User: The one tryptophan in this binding site catches my eye, sitting on a strand of a cupin domain-containing protein from Actinomycetes. The binder is a nanobody. Here are the two starting sequences.
Target: MALSGNPVLKFDLAYLNSLDIPHVRPEEAPPHVRIFGSPRIGLLHVAGPSDGAGFVAIWTADRDGFDYTEIPEAEAALVLDGVLRLTPSGGDSVDILAGQGYRLPAGWSGRVEAVEPVRKVYFLLD
Starting nanobody: QVQLVESGGGLVQAGDSLRLSCAASGLTVSNYAMGWFRQAPGREREFVASIYSAFLTYYGTDSVKGRFAISRDNAKNTMYLQMNSLKPEDTAVYYCAAAFLFRSIRNPDYWGQGTQVTVSS

This is the structural model for those sequences.
């Protein structure tokens, strides 16, 4: 007799820290994601839902970053290393340190900047 | 200027196979989450499959899973959808889509023009 289940698919910091993070070519970013400076960006998806909505990823940047115009999905993240600065359009900046996290609502506009080389786990929400 | 161009559609019989191609220009497919959507007349566009990497692929329904396989060839800058054991309910216009890797394939930055797949019984 087979039991159907609701499995828990676990991963931990040791697994995430072992990942070989490929580099993204930021110059190909679409118009709502404008690169500033010369960031060296890494991104690796680590999980996503079966219907292609949302995901979990590791994101890295050594410096500089992006200006977003009205992000289409909400986003949450936990900074693992470094310092990430978030500056909402028309507002004051907020620094997110290692061990801290943040959430951005869908429609958010602003600057995302690596003040110190950043490694974060981020969750794209639907 | 970004373009996504689908090809490989056509009229086939139930049980046949087709391979759809999505050739990209103006973007590098490895910087993008790539996906296939389909739309039958009078119905909403539905998600079929997506590929974020060679090891991270997703499928929309159980009836597609196991019959369809998404892949990409980075050297040819092209994504594919291998469709096996086709059924009349697979009849639709198939669209490729691309979302920059920071965002979801559900909110694509670019769409193709579509290719018709018709499966007769």
């Amino acid at each position: 007799m087979a039991l159907s289940g609701n499995p828990v698919l676990k991963f931990d910091l040791a697994y995430l820290n072992s990942l070989d993070i490929p580099h993204v070519r930021p110059e190909e970013a679409p118009p709502h994601v404008r690169i500033f400076g010369s960031p060296r960006i890494g991104l690796l998806h680590v999980a996503g839902p079966s219907d292609g909505a949302g995901f979990v990823a590791i994101w890295t940047a050594d410096r500089d970053g992006f200006d977003y115009t009205e992000i289409p999905e909400a986003e949450a993240a936990l900074v693992l290393d470094g310092v990430l600065r978030l500056t909402p359009s028309g507002g004051d900046s907020v620094d997110i340190l290692a061990g801290q996290g943040y959430r951005l609502p869908a429609g958010w506009s602003g600057r995302v900047e690596a003040v110190e080389p950043v490694r974060k786990v981020y969750f794209l929400l639907d | 200027q970004v373009q996504l161009v689908e090809s490989g559609g056509g009229l086939v019989q139930a049980g046949d196979s087709l391979r759809l191609s999505c050739a990209a220009s103006g973007l590098t497919v490895s910087n993008y989450a790539m996906g296939w959507f389909r739309q039958a007349p009078g119905r909403e566009r539905e998600f079929v499959a997506s590929i974020y990497s060679a090891f991270l692929t997703y499928y929309g329904t159980d009836s597609v899973k196991g019959r369809f396989a998404i892949s990409r060839d980075n050297a040819k800058n092209t994504m594919y959808l291998q469709m096996n054991s086709l059924k009349p309910e697979d009849t639709a216009v198939y669209y490729c889509a691309a979302a920059f890797l920071f965002r979801s394939i559900r909110n694509p930055d670019y769409w193709g023009q579509g290719t018709q797949v018709t499966v007769s019984s």
What lies against that tryptophan, W59, at the outset?

Expert: The binder's F102, in CDR3. It also touches the target's V33, I41, L43 and F66, and its backbone hydrogen-bonds to Y122. Residues are counted straight along each chain, not by an antibody scheme. Everything here is computed, not measured: the complexes are models, and the binding outcomes are predictions drawn from them.

User: Round one joins three substitutions, Y58->S/L101->E/R106->L. In the starting design, Y58 (CDR2) touches the target's G48, P49 and S50, L101 (CDR3) lies on L43 and H45, and R106 (CDR3) forms a salt bridge with D51. Does the set confer improved predicted recognition of the target?

Expert: No, predicted recognition worsens, and by a lot. The starting design remains the current lead. The variant's model gives no dependable placement, so there are no new contacts to describe. One likely problem is E101, which would put a charge where a greasy side chain met L43, but the round can't separate the three.

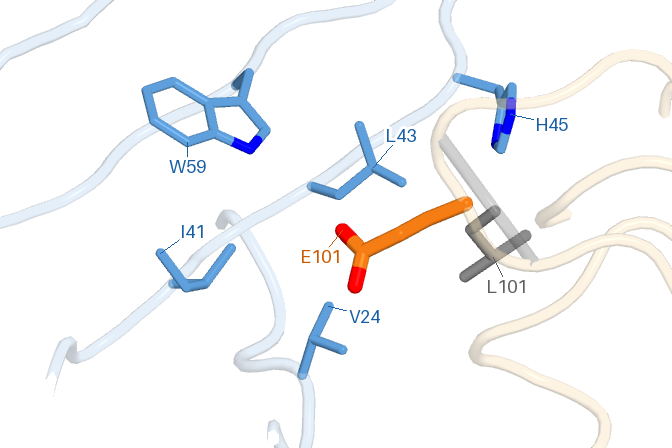
L101->E near the target's V24, I41, L43, H45 and W59; the old side chain is gray, the new one orange and the target's residues blue. In every panel, a dashed line is a polar contact in that particular model; some don't hold up in repeat predictions, and the text doesn't count them.

User: Next, N31->R/Y32->G/L56->M. N31 (CDR1) hydrogen-bonds to R25's backbone and to E28, Y32 (CDR1) to E28's backbone, and L56 (CDR2) touches H45. True or false: this strengthens predicted binding.

Expert: False; predicted binding gets weaker, and the current lead stays. Again the variant's pose is too uncertain to read. Glycine has no side chain to replace Y32's, and an arginine at 31 would face the target's own R25, so either change could plausibly contribute.

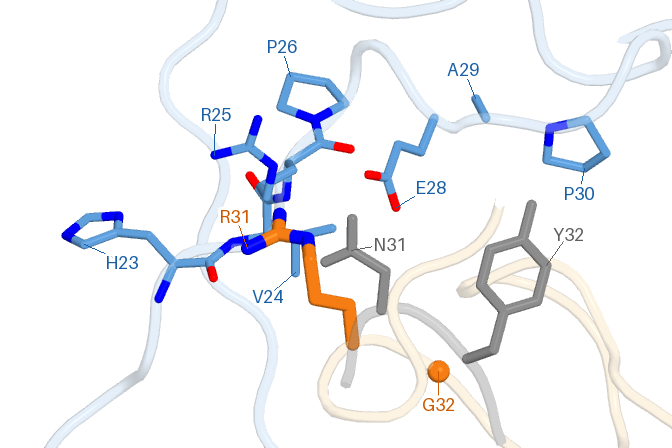
N31->R and Y32->G, laid onto the earlier design's pose, near the target's H23, V24, R25, P26, E28, A29 and P30.

User: Round three is N31->L/Y52->T/S104->K. N31 is as before, Y52 (CDR2) lies against H45 and F55 and bonds to G52's backbone, and the backbone of S104 (CDR3) bonds to E73. For my notes, what is the expected effect on binding?

Expert: It is expected to diminish binding, by a large margin, so the current lead holds. No trustworthy contacts emerge for the new side chains. Threonine is much smaller than tyrosine and not aromatic, which may cost contact with H45 and F55. Charge alone would have favored K104 beside E73, so the contacts don't explain that part.

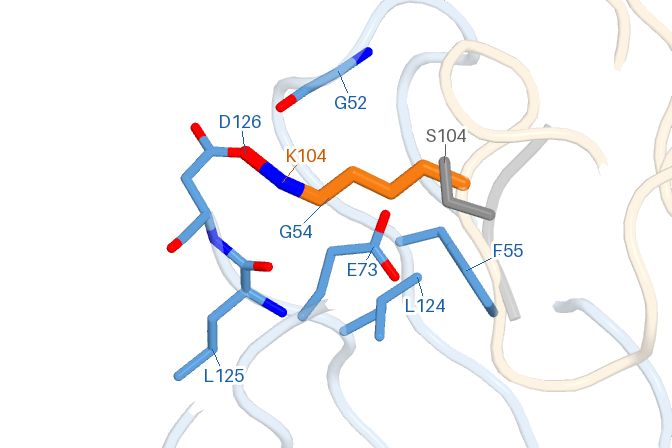
S104->K near the target's G52, G54, F55, E73, L124, L125 and D126.

User: Now S50->A/F102->Y. The binder's S50 (CDR2) only grazes the target's G52, while F102 has the contacts around W59 we began with. True or false: with this pair, the binder is no longer predicted to bind as well as the current lead.

Expert: True, it is predicted to bind less well, and the pair is dropped. The model can't place either new residue firmly. A fair inference is that tyrosine's hydroxyl sits poorly among I41, L43 and W59, though S50->A came along too.

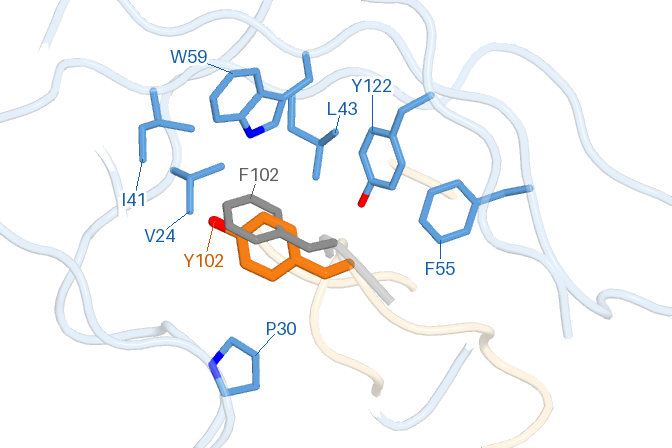
F102->Y near the target's V24, P30, I41, L43, F55, W59 and Y122.

User: Then F100->N/Y110->L, both in CDR3. F100 lies on V24, A29 and P30, and Y110 brushes P30 and P31. Does this weaken predicted binding?

Expert: Yes, it does, severely, and the current lead is unchanged. The new contacts can't be read with any confidence. Asparagine is small and polar, a likely poor stand-in for an aromatic ring on that proline-bearing loop.

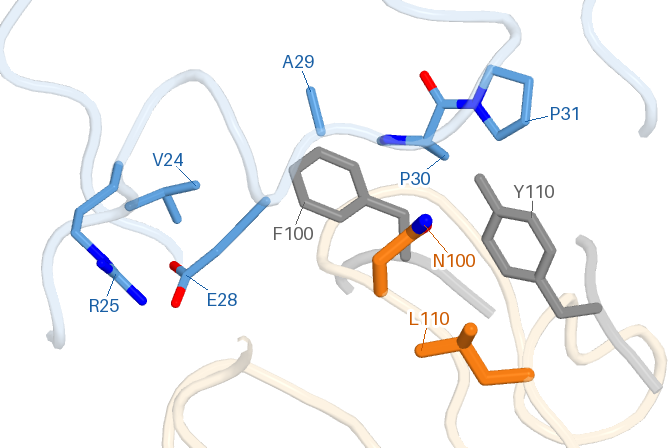
F100->N and Y110->L near the target's V24, R25, E28, A29, P30 and P31.

User: Round six is Y59->I/F102->P. Y59 (CDR2) makes slight contact with the target's S50, and F102 is back at W59. Does predicted recognition improve?

Expert: No, it is predicted to worsen. Neither substitution is kept, and the modelled interface is unreliable. Proline lacks phenylalanine's broad ring and also can't donate a backbone hydrogen bond, so it is probably the costlier change, though that isn't isolated.

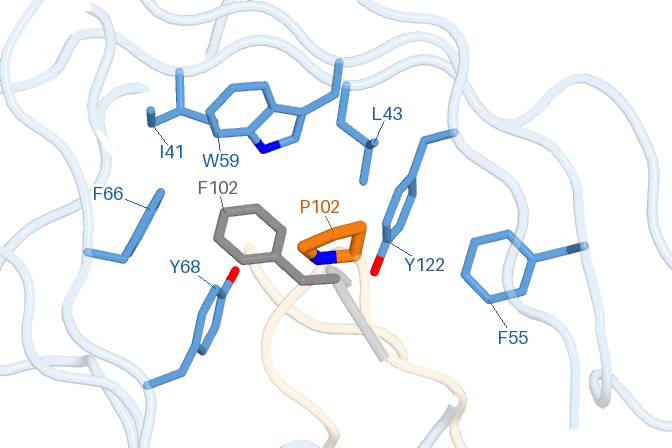
F102->P near the target's I41, L43, F55, W59, F66, Y68 and Y122.

User: Round seven is L56->F/L101->V. L56 touches H45; L101 touches L43 and H45, with a backbone hydrogen bond to H45. True or false: predicted binding gets stronger.

Expert: False; predicted binding is essentially unchanged, so the current lead stays as it is. Here the contacts are legible. F56 reaches H45 and V46, while V101 keeps L43 but loses H45, and Y58 drops its bond to G48's backbone. The larger ring at 56 may offset the smaller side chain at 101.

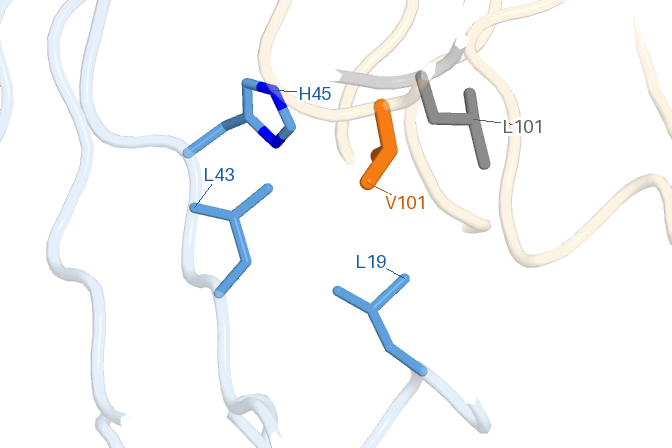
L101->V near the target's L19, L43 and H45.

User: Next comes Y32->F/Y59->L/R103->F. Y32 bonds to E28's backbone, Y59 grazes S50, and R103 (CDR3) forms salt bridges with E73 and E75. A short answer, please: what is the expected effect on binding?

Expert: It is expected to enhance binding, plainly, and all three substitutions carry forward into a new current lead. F103 now lies against H32, Y68, P72 and L124, F32 rests on E28, L59 still only grazes S50, and S104 gains a hydrogen bond to E73. The likely gain is F103's aromatic contact, which seems to outweigh the lost salt bridges, but the three arrived together.

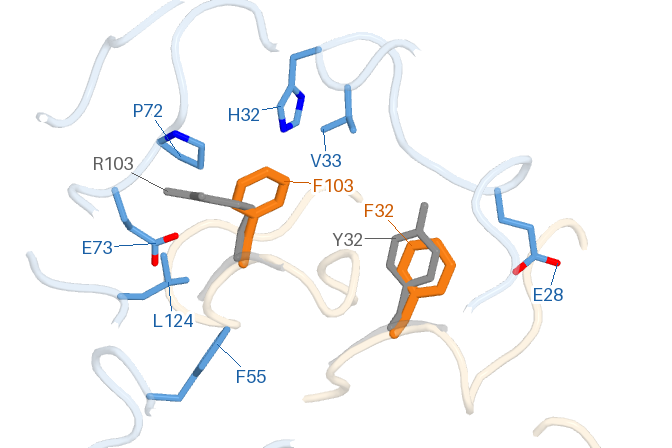
R103->F and Y32->F near the target's E28, H32, V33, F55, P72, E73 and L124.

User: From that lead, L56->I/F100->L/F103->E. L56 touches H45, F100 touches P30, and F103 has the contacts you just listed. True or false: the binder is no longer predicted to bind as well as the current lead.

Expert: True, it is predicted to bind far less well, so F103 and its neighbors stay. The variant's arrangement is too unsure to interpret. E103 would bring a negative charge close to the target's E73 and give up the aromatic surface, a plausible cause among three changes.

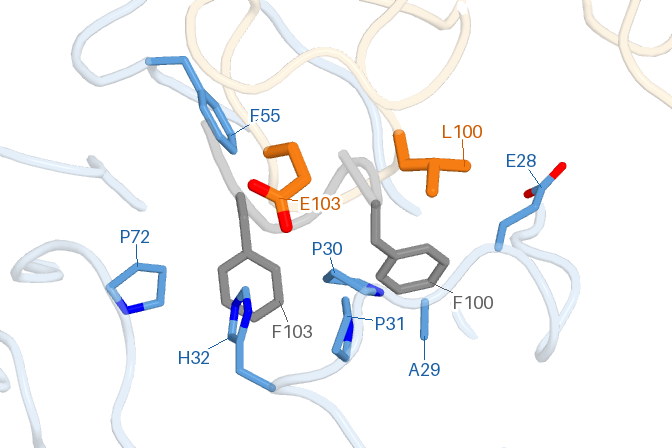
F103->E and F100->L near the target's E28, A29, P30, P31, H32, F55 and P72.

User: Round ten is F102->L/Y110->R. F102 now touches I41, L43, W59 and F66, with its backbone bonded to Y122; Y110 grazes P30. Does this weaken predicted binding?

Expert: Yes, it does, and the current lead is kept. L102 holds on to W59, F66 and the backbone bond but loses I41 and L43. R110 only skims E28, A29, P30 and P31. S104 shifts onto G54 and F55, losing its bond to G52's backbone. Leucine's smaller, non-aromatic side chain probably fills this patch less well.

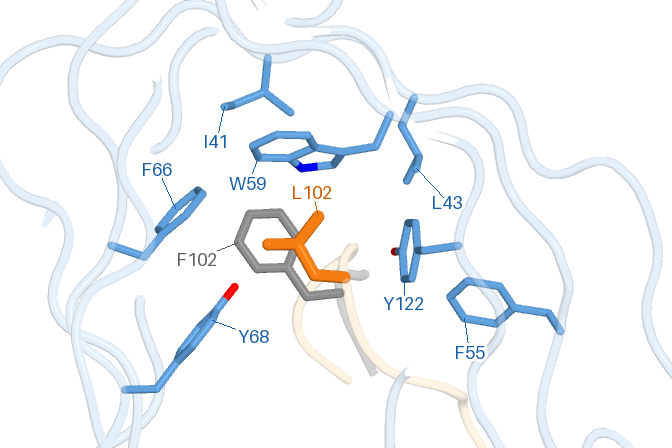
F102->L near the target's I41, L43, F55, W59, F66, Y68 and Y122.

User: Now L56->T/D109->T/Y110->V. L56 touches H45, D109 (CDR3) touches P30, and Y110 grazes P30. Does predicted recognition improve?

Expert: No; it is predicted to be unaffected, and the current lead stands. T56 still meets H45, T109 has only light contact with P30, and V110 has none that lasts. Elsewhere, L101 trades H45 for P22. The original contacts at 109 and 110 were modest, which may be why losing them costs little.

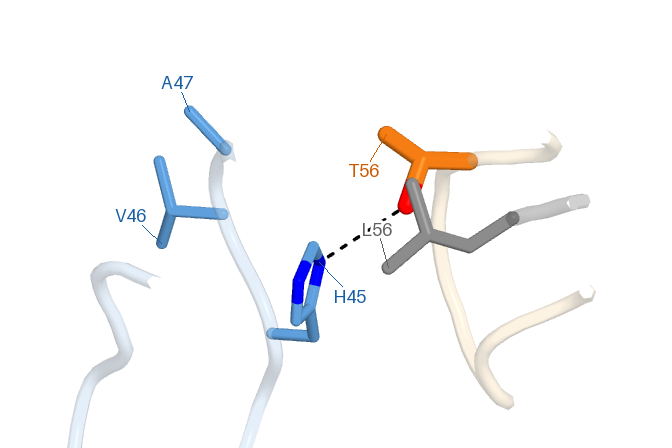
L56->T near the target's H45, V46 and A47.

User: Round twelve is A54->P/L56->N/S104->D. A54 (CDR2) has no steady contact, L56 touches H45, and S104 bonds to E73 and to G52's backbone. True or false: predicted binding strengthens.

Expert: True, predicted binding improves, and all three join the current lead. N56 keeps H45 and adds a hydrogen bond to its backbone, something leucine's side chain can't do, so that is a plausible source of the gain. P54 still touches nothing steadily. D104 loses its bonds to E73 and G52 and lies on the target's F55; its contacts don't explain a benefit.

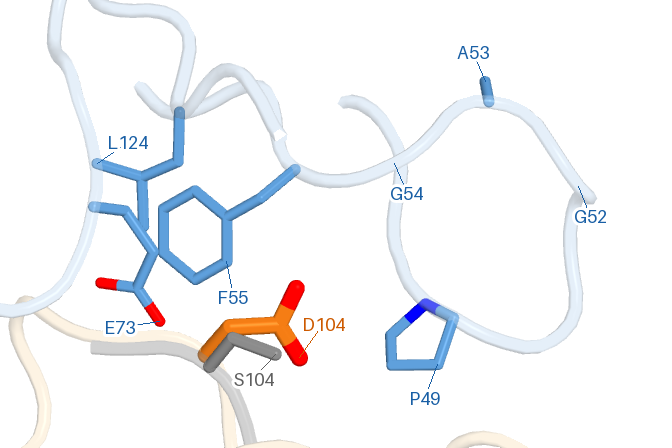
S104->D near the target's P49, G52, A53, G54, F55, E73 and L124.

User: Next, F103->Y/R106->A/Y110->Q. F103 now touches H32, V33, Y68, I71 and P72, R106 touches P49, and Y110 touches P30. What is the expected effect on binding?

Expert: It is expected to diminish binding, heavily, so the current lead is retained. No firm new contacts can be assigned. Tyrosine adds a polar hydroxyl among V33, I71 and P72, and alanine removes most of R106's side chain; either may hurt.

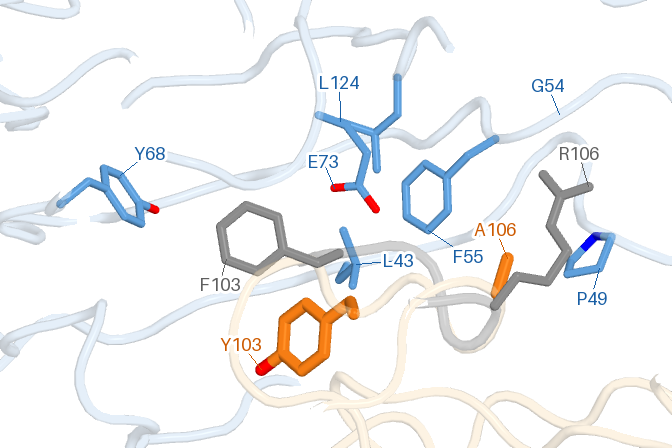
F103->Y and R106->A, laid onto the earlier design's pose, near the target's L43, P49, G54, F55, Y68, E73 and L124.

User: Round fourteen is Y52->V/N56->A/F102->Y. Y52 touches H45 and F55, N56 touches H45 and bonds to its backbone, and F102 touches I41, W59 and F66. True or false: the binder is no longer predicted to bind as well as the current lead.

Expert: True, it is predicted to bind much less well, and nothing is carried over. The model leaves the new side chains unresolved. Valine gives up an aromatic ring and alanine can't make N56's side-chain hydrogen bond, so several losses may add up.

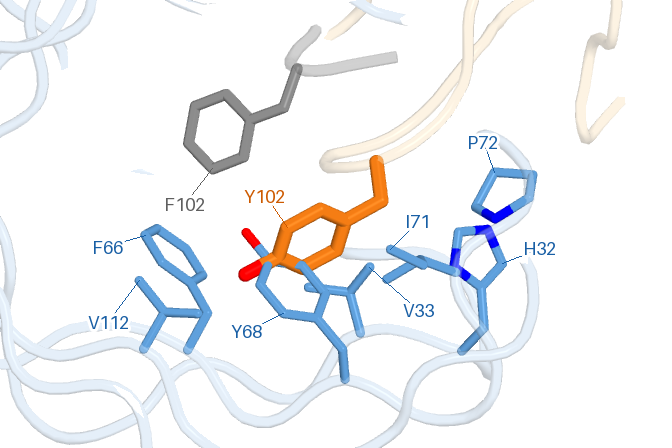
F102->Y, laid onto the earlier design's pose, near the target's H32, V33, F66, Y68, I71, P72 and V112.

User: Then F55->I/L59->T, both in CDR2. The binder's F55 has no steady contact, and L59 grazes the target's S50. Does this weaken predicted binding?

Expert: No, it is predicted to strengthen it, plainly, and both substitutions enter the current lead. I55 now rests on L44, a greasy match that may help, while T59 still only grazes S50. F32 also gains A29 and D104 gains E73, though R106 leaves P49.

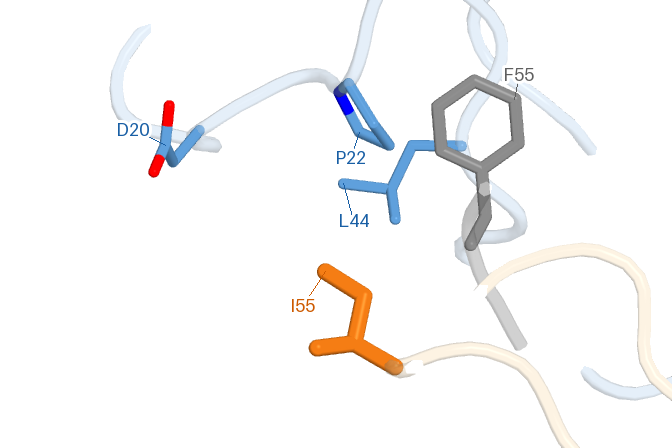
F55->I, with the old binder laid onto the new pose, near the target's D20, P22 and L44.

User: And S53->A/F100->L/R106->S? S53 (CDR2) brushes P22, F100 touches A29, P30, V33 and F66, and R106 touches G52 and bonds to the backbone of the target's S50. Does predicted recognition improve?

Expert: No, predicted recognition worsens by a wide margin, and the current lead is untouched. The variant can't be placed reliably. Leucine lacks F100's aromatic ring and serine is far shorter than arginine, so both larger contacts are probably reduced.

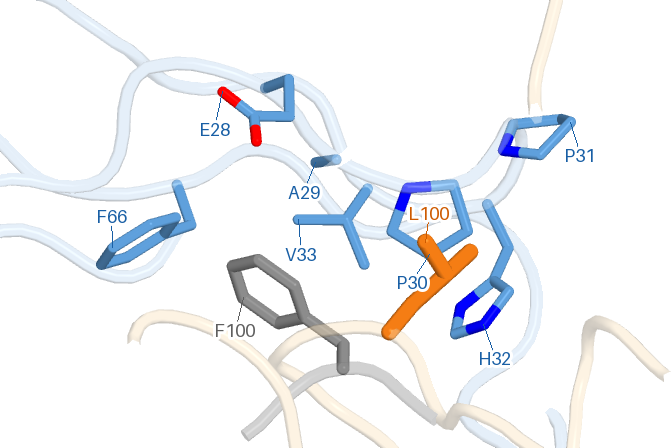
F100->L, laid onto the earlier design's pose, near the target's E28, A29, P30, P31, H32, V33 and F66.

User: That is the last round. Which design comes out best?

Expert: The lead from round fifteen, predicted to bind far better than the start. It carries Y32->F, A54->P, F55->I, L56->N, Y59->T, R103->F and S104->D.
Final nanobody: QVQLVESGGGLVQAGDSLRLSCAASGLTVSNFAMGWFRQAPGREREFVASIYSPINTYTGTDSVKGRFAISRDNAKNTMYLQMNSLKPEDTAVYYCAAAFLFFDIRNPDYWGQGTQVTVSS

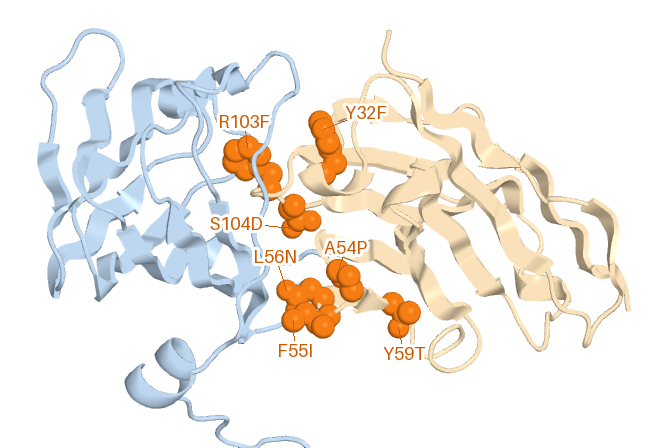
The whole final complex, target pale blue and binder pale orange, with the side chains that differ from the start as orange spheres.

User: So what does this target want from a binder?

Expert: Above all, the predictions favor aromatic residues in CDR3. F102 covers I41, W59 and F66, and every round replacing it, with tyrosine, proline or leucine, loses. F100 serves A29, P30, V33 and F66; asparagine and leucine there both fall in heavily losing rounds. F103 suits H32, Y68, I71 and P72 and arrives in a winning round, while glutamate and tyrosine fare badly. Substitutions traveled in groups, so these are strong hints, not proofs.

Around that core, the predictions favor keeping Y52 on H45 and F55, Y58 along G48 to S50, and R106 by S50 and G52, since each round that changes them loses badly. At 101, a greasy side chain on L43 looks right: valine is tolerated, while glutamate appears in a heavy loss. In CDR1, F32 suits E28, A29 and P30, and N31 is best left alone.

Position 56 is more forgiving. Phenylalanine and threonine appear in neutral rounds, and asparagine, with its bond to H45's backbone, in a winning one. I55 adds a greasy contact with L44. Position 104 is a caution: aspartate wins and lysine loses in their groups, despite E73 nearby, so charge matching alone is a poor guide there. What to avoid, on these predictions, is putting charge or extra polarity into the greasy CDR3 contacts, or trimming the large side chains that make them.